Client: The target is a bacterial ribosomal subunit interface protein: MDIRIQSLKFDADTKLITFIEKKLAKLPKYYDEIRSIEVNLSLLPDFENKKVQFKIFIPGNDLVVERHSSRFEDAVIDCISVLKDLLVKVKEKKREI

My starting antibody Fv, numbered sequentially along each chain, is: VH: DVQLQESGPGLVKPSQSLSLTCTVTGYSITRHGSFNWIRQFPGNKLEWMGYINYVGITIYNPSLKSRISITRDTSKNQFFLQLNSVTTEDTATYYCAIITVRGGYWGQGTLVTVSA VL: DIVLTQSPTIMSVSPGEKVTLTCSASSSVDSYDFYWYQQKPGSSPKVWIYSASNLASGVPARFSGSGSGTSYSLTISSMEAEDAASYFCLQGDDRPWTFGGGTKLELK

Consultant: Every structure and binding outcome here is a prediction from modeling, not a measurement.

Client: How does H:Y54G with H:R102H affect binding?

Consultant: Neutral, as predicted. In CDR-H2, H:Y54 rests against target R67 and V82, while glycine only grazes R67. In CDR-H3, histidine gives up the salt bridge to D74 but also removes a positive charge near R71. Contacts shift elsewhere too, so losses and gains may cancel. The starting design remains the template.

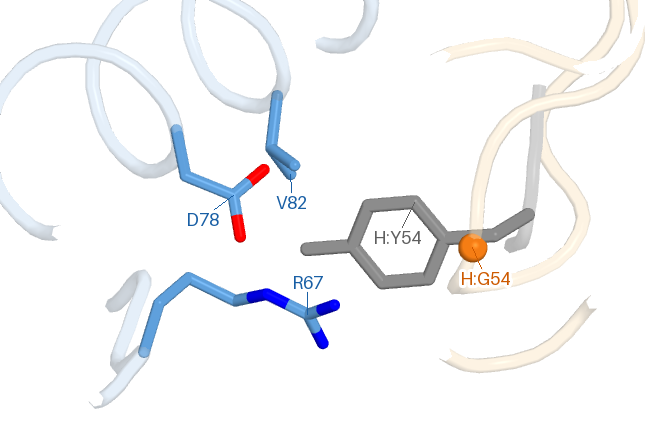
H:Y54G beside target R67, D78 and V82, with old side chains gray, new ones orange and target residues blue. Here and below, any dashes link polar atoms that lie close in one sampled model; only those that persist from model to model count as bonds in the text.

Client: Should I expect H:H32K with L:Y32L to boost binding?

Consultant: No, expect no change. Leucine in CDR-L1 loses most of the tyrosine's packing on target F19, K23 and I77. Lysine in CDR-H1 settles against the acidic D78, which histidine only brushes, and that may compensate.

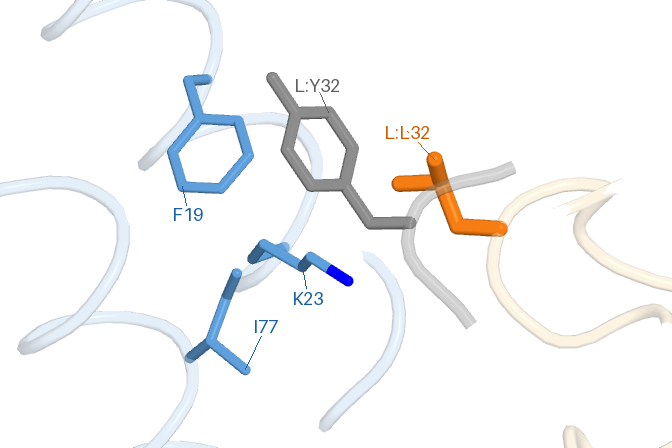
L:Y32L with target F19, K23 and I77.

Client: Does H:N53R with H:I59Y weaken the interaction?

Consultant: Yes, it is predicted to weaken sharply, with no reliable binding pose. In the template's CDR-H2, H:N53 hydrogen-bonds to target D85, and H:I59 packs against D85 and V88. Both replacements are bulkier and may crowd this helical patch, though I can't separate their effects.

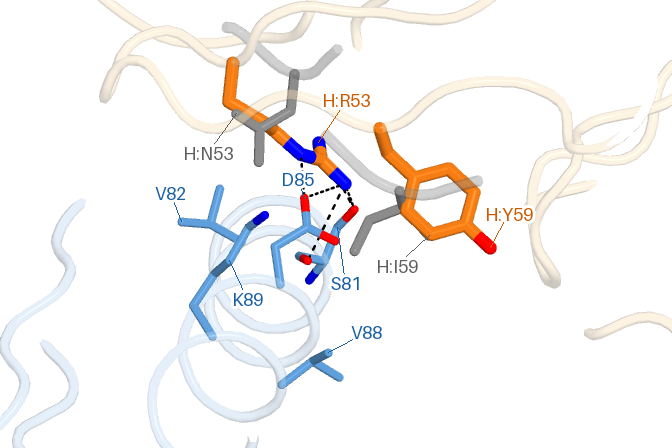
H:N53R and H:I59Y near target S81, V82, D85, V88 and K89.

Client: Up, down or flat: where does L:D93Q with L:D94S take binding?

Consultant: Far down in the prediction, and the pose becomes uncertain. These CDR-L3 aspartates form salt bridges with target K26 and K29, respectively. Neutral side chains cannot supply that charge pairing, which suggests at least one acid matters.

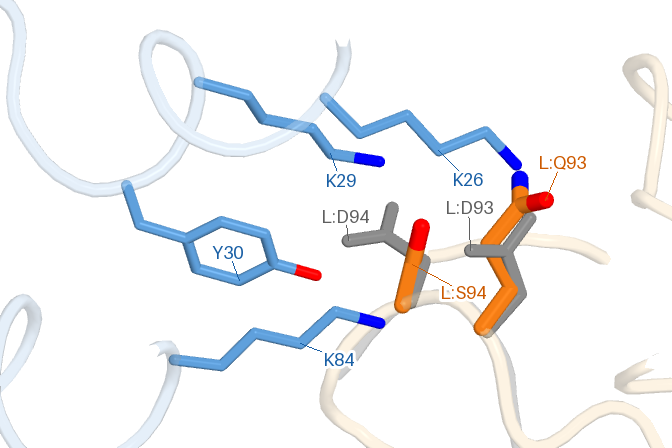
L:D93Q and L:D94S, laid onto the template's pose, with target K26, K29, Y30 and K84.

Client: What's the effect of H:S34T?

Consultant: Neutral, by the model. This CDR-H1 serine has no consistent target contact, and threonine's extra methyl group brings only a glancing touch on S81. The template keeps serine.

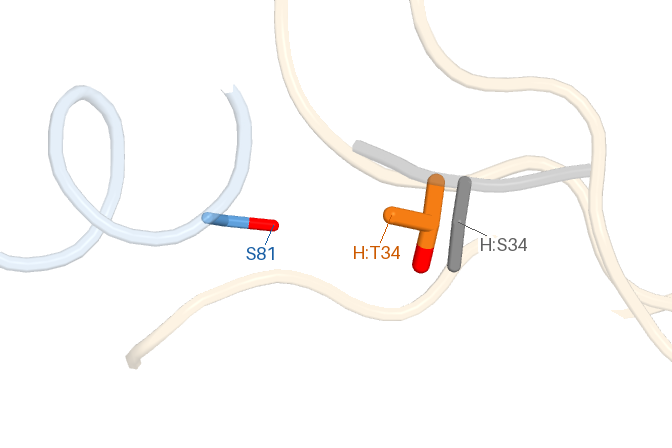
H:S34T next to target S81.

Client: Is H:I59H likely to boost binding?

Consultant: No, expect a steep decline, with no dependable pose. This isolates position H:59 in CDR-H2. A polar ring probably cannot reproduce isoleucine's compact, nonpolar fit against target V88 and D85.

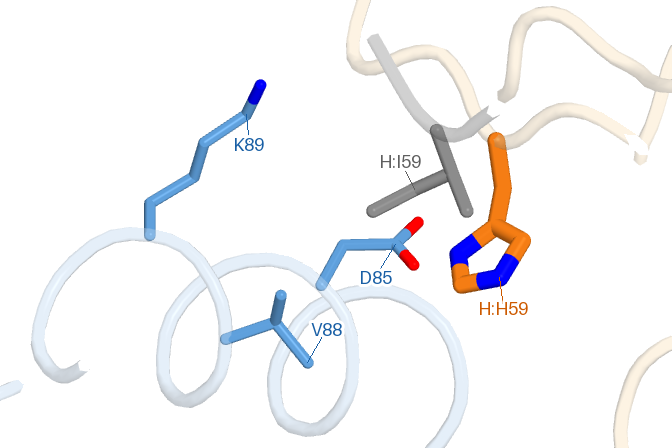
H:I59H with target D85, V88 and K89.

Client: Does H:V101I with L:D93F weaken the interaction?

Consultant: Yes, the predicted loss is large, and no convincing pose emerges. H:V101 in CDR-H3 lies against target D74 and I77, and isoleucine is a modest enlargement. Phenylalanine removes the CDR-L3 salt bridge to K26. I suspect the latter, since both mutants lacking L:D93 fare badly, but neither changes it alone.

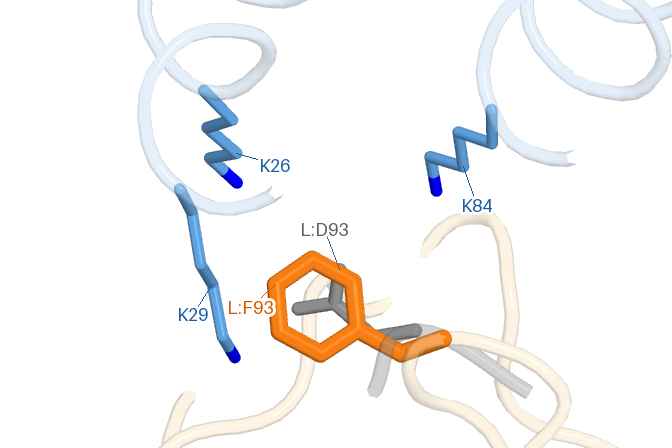
L:D93F among target K26, K29 and K84.

Client: Up, down or flat for H:S34T with L:W97R?

Consultant: Up, the model predicts, and this mutant becomes the template. H:T34 again just grazes target S81, while neither tryptophan nor arginine at L:97 in CDR-L3 makes steady target contact. The L:D33 salt bridge to K23 disappears. Since H:S34T alone is neutral, L:W97R seems to matter, by itself or in combination, but the contacts don't explain the gain.

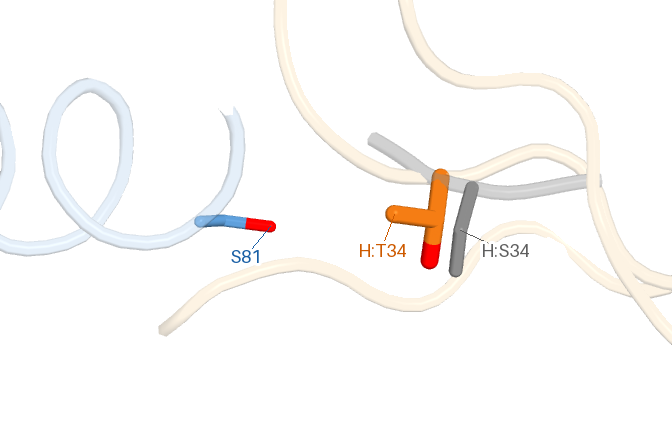
H:S34T and target S81.

Client: What do H:H32L and L:R95Y do to binding?

Consultant: Negative, as modeled. At H:32 in CDR-H1, both side chains pack against target D78. L:R95 in CDR-L3 sits near the like-charged K84, but hydrogen-bonds to S81 and forms a salt bridge with D85. Tyrosine packs on K84 and V88 and hydrogen-bonds to D85, which may not repay the lost charge pair. L:D93 also trades a bridge to K84 for one to K29, so the cause is not isolated.

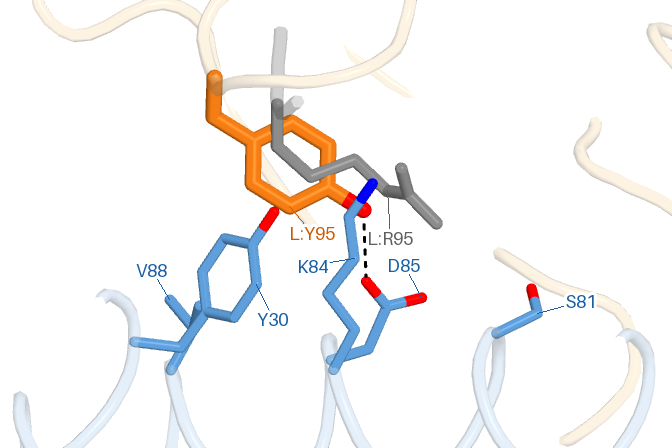
L:R95Y with target Y30, S81, K84, D85 and V88.

Client: Should I expect a boost from H:R31N with H:V101R?

Consultant: Yes, a boost is likely, and both substitutions enter the template. In CDR-H3, arginine keeps valine's packing on target D74 and I77, extends it to D78, and forms salt bridges with both aspartates. In CDR-H1, H:31 loses its backbone hydrogen bond to R67. The new bridges are the plausible source of the gain, although the substitutions come together.

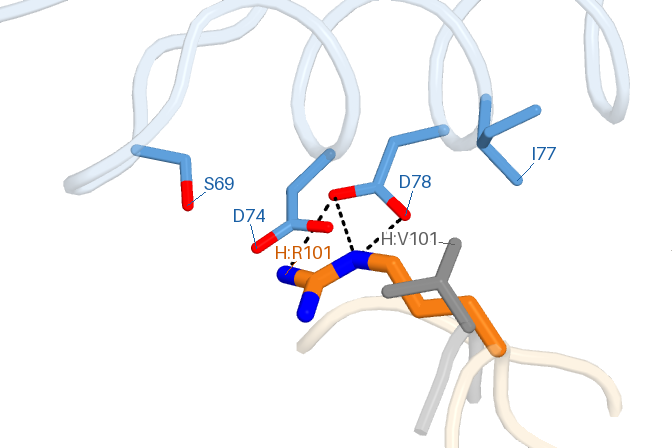
H:V101R with target S69, D74, I77 and D78.

Client: Does H:Y54W weaken the interaction?

Consultant: No, the predicted interaction is essentially unaffected. Tryptophan keeps the CDR-H2 packing on target D78 and V82, but loses tyrosine's contact with R67 and its hydrogen bond to the D78 backbone. The position seems tolerant, and tyrosine stays.

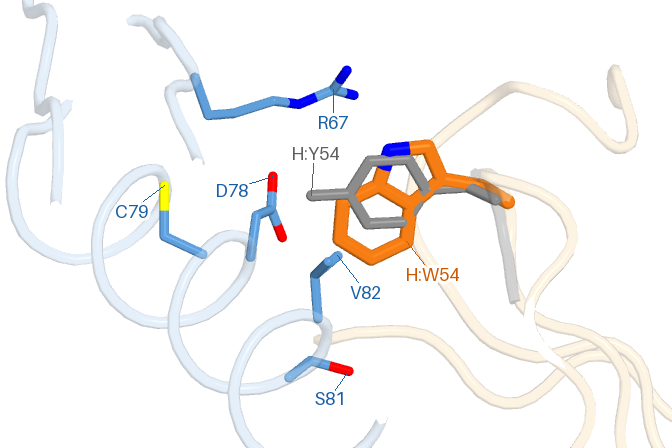
H:Y54W beside target R67, D78, C79, S81 and V82.

Client: Up, down or flat for H:N31R with L:D33E?

Consultant: Down, by prediction. The restored CDR-H1 arginine finds no steady contact, where asparagine brushes target R67. In this template, L:D33 of CDR-L1 forms a salt bridge with K84. Glutamate loses it and only skims I77, while neighboring L:Y32 shifts from I77 to F19. Side-chain length may therefore matter as well as charge, though H:N31R could contribute.

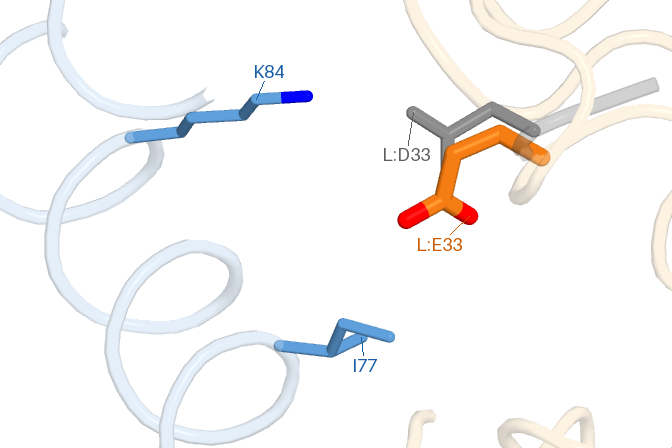
L:D33E with target I77 and K84.

Client: What's the effect of H:R102D?

Consultant: Positive, in the prediction, so it joins the template. This CDR-H3 arginine pairs with target D74 but lies close to R71. Aspartate makes no steady contact, and L:D30 stops packing on K26. Relief of repulsion from R71 may outweigh the lost bridge now that H:R101 also engages D74. That could be why the earlier histidine, without H:R101 and alongside H:Y54G, shows no gain.

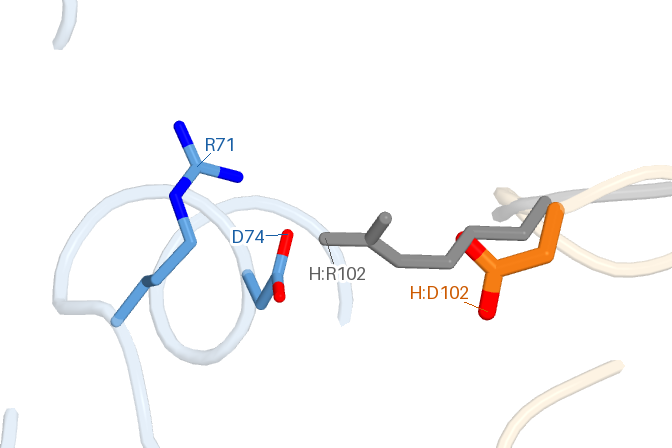
H:R102D near target R71 and D74.

Client: Would H:I59D with L:D94L boost binding?

Consultant: No, expect a decline. Aspartate in CDR-H2 replaces isoleucine's packing with a negative charge beside target D85. Leucine in CDR-L3 still touches K29 but cannot form the salt bridge. Either mismatch could be responsible.

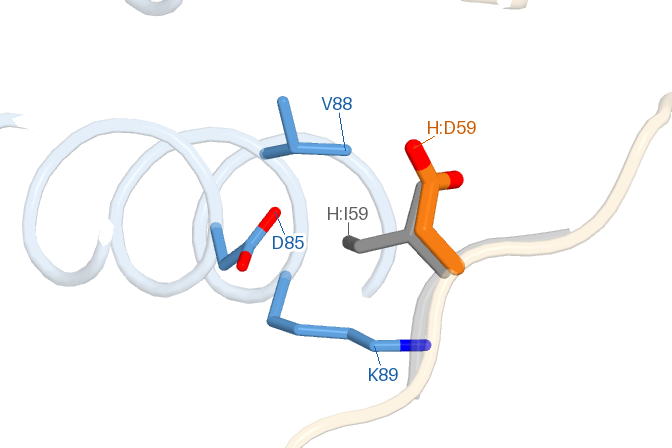
H:I59D with target D85, V88 and K89.

Client: Does L:D33R with L:D94N weaken the interaction?

Consultant: Yes, the model predicts a severe weakening and gives no trustworthy pose. The template's aspartates, in CDR-L1 and CDR-L3, pair with target K84 and K29. Reversing one charge and neutralizing the other probably spoils the match to these lysines.

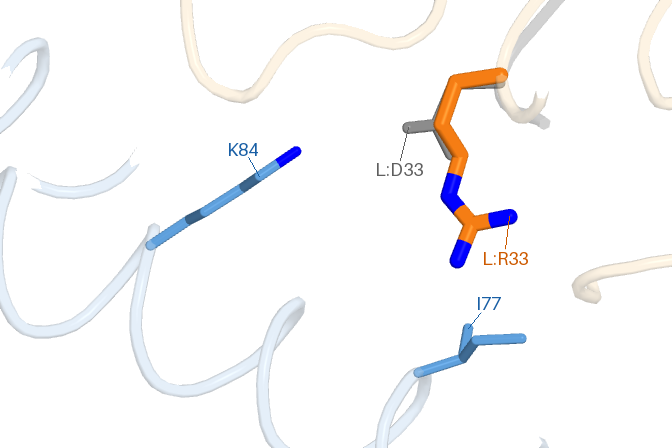
L:D33R, laid onto the template's pose, with target I77 and K84.

Client: Which design comes out best overall?

Consultant: The one carrying H:R31N, H:S34T, H:V101R, H:R102D and L:W97R. It is predicted to bind far better than the start, with a confidently modeled interface: VH: DVQLQESGPGLVKPSQSLSLTCTVTGYSITNHGTFNWIRQFPGNKLEWMGYINYVGITIYNPSLKSRISITRDTSKNQFFLQLNSVTTEDTATYYCAIITRDGGYWGQGTLVTVSA VL: DIVLTQSPTIMSVSPGEKVTLTCSASSSVDSYDFYWYQQKPGSSPKVWIYSASNLASGVPARFSGSGSGTSYSLTISSMEAEDAASYFCLQGDDRPRTFGGGTKLELK

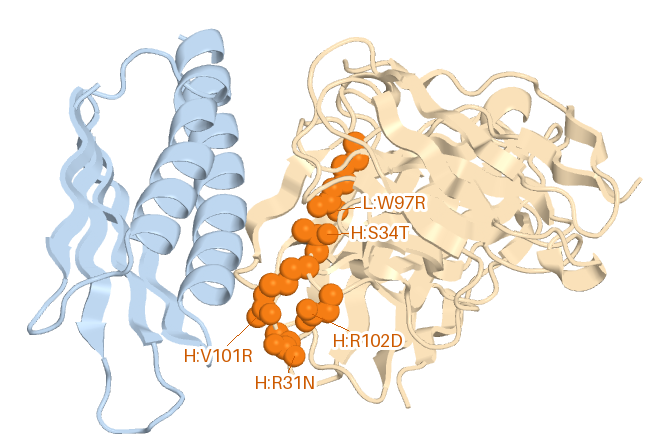
The final complex, with the target pale blue, the binder pale orange and side chains that differ from the start as orange spheres.

Client: What does this target want from a binder?

Consultant: The predictions favor matching charges along its helices. Keep aspartates at L:33, L:93 and L:94, facing target K26, K29 and K84. Every mutant replacing one does worse, though each carries a second substitution. Offer arginine at H:101 for target D74 and D78, and at L:95 for D85.

Around target D85 and V88, the models favor compact, nonpolar isoleucine at H:59. They also retain hydrogen bonds from H:Y51 and H:N53 to D85 and packing from H:I57, although those are not tested individually. H:54 accepts either tyrosine or tryptophan. Aspartate is preferred to arginine at H:102, and arginine at L:97 alongside H:T34 is favored without a clear structural reason.

Avoid polar rings or acids at H:59, extra bulk at H:53 and H:59 together, and neutralizing, reversing or lengthening the light-chain aspartates that meet the target's lysines.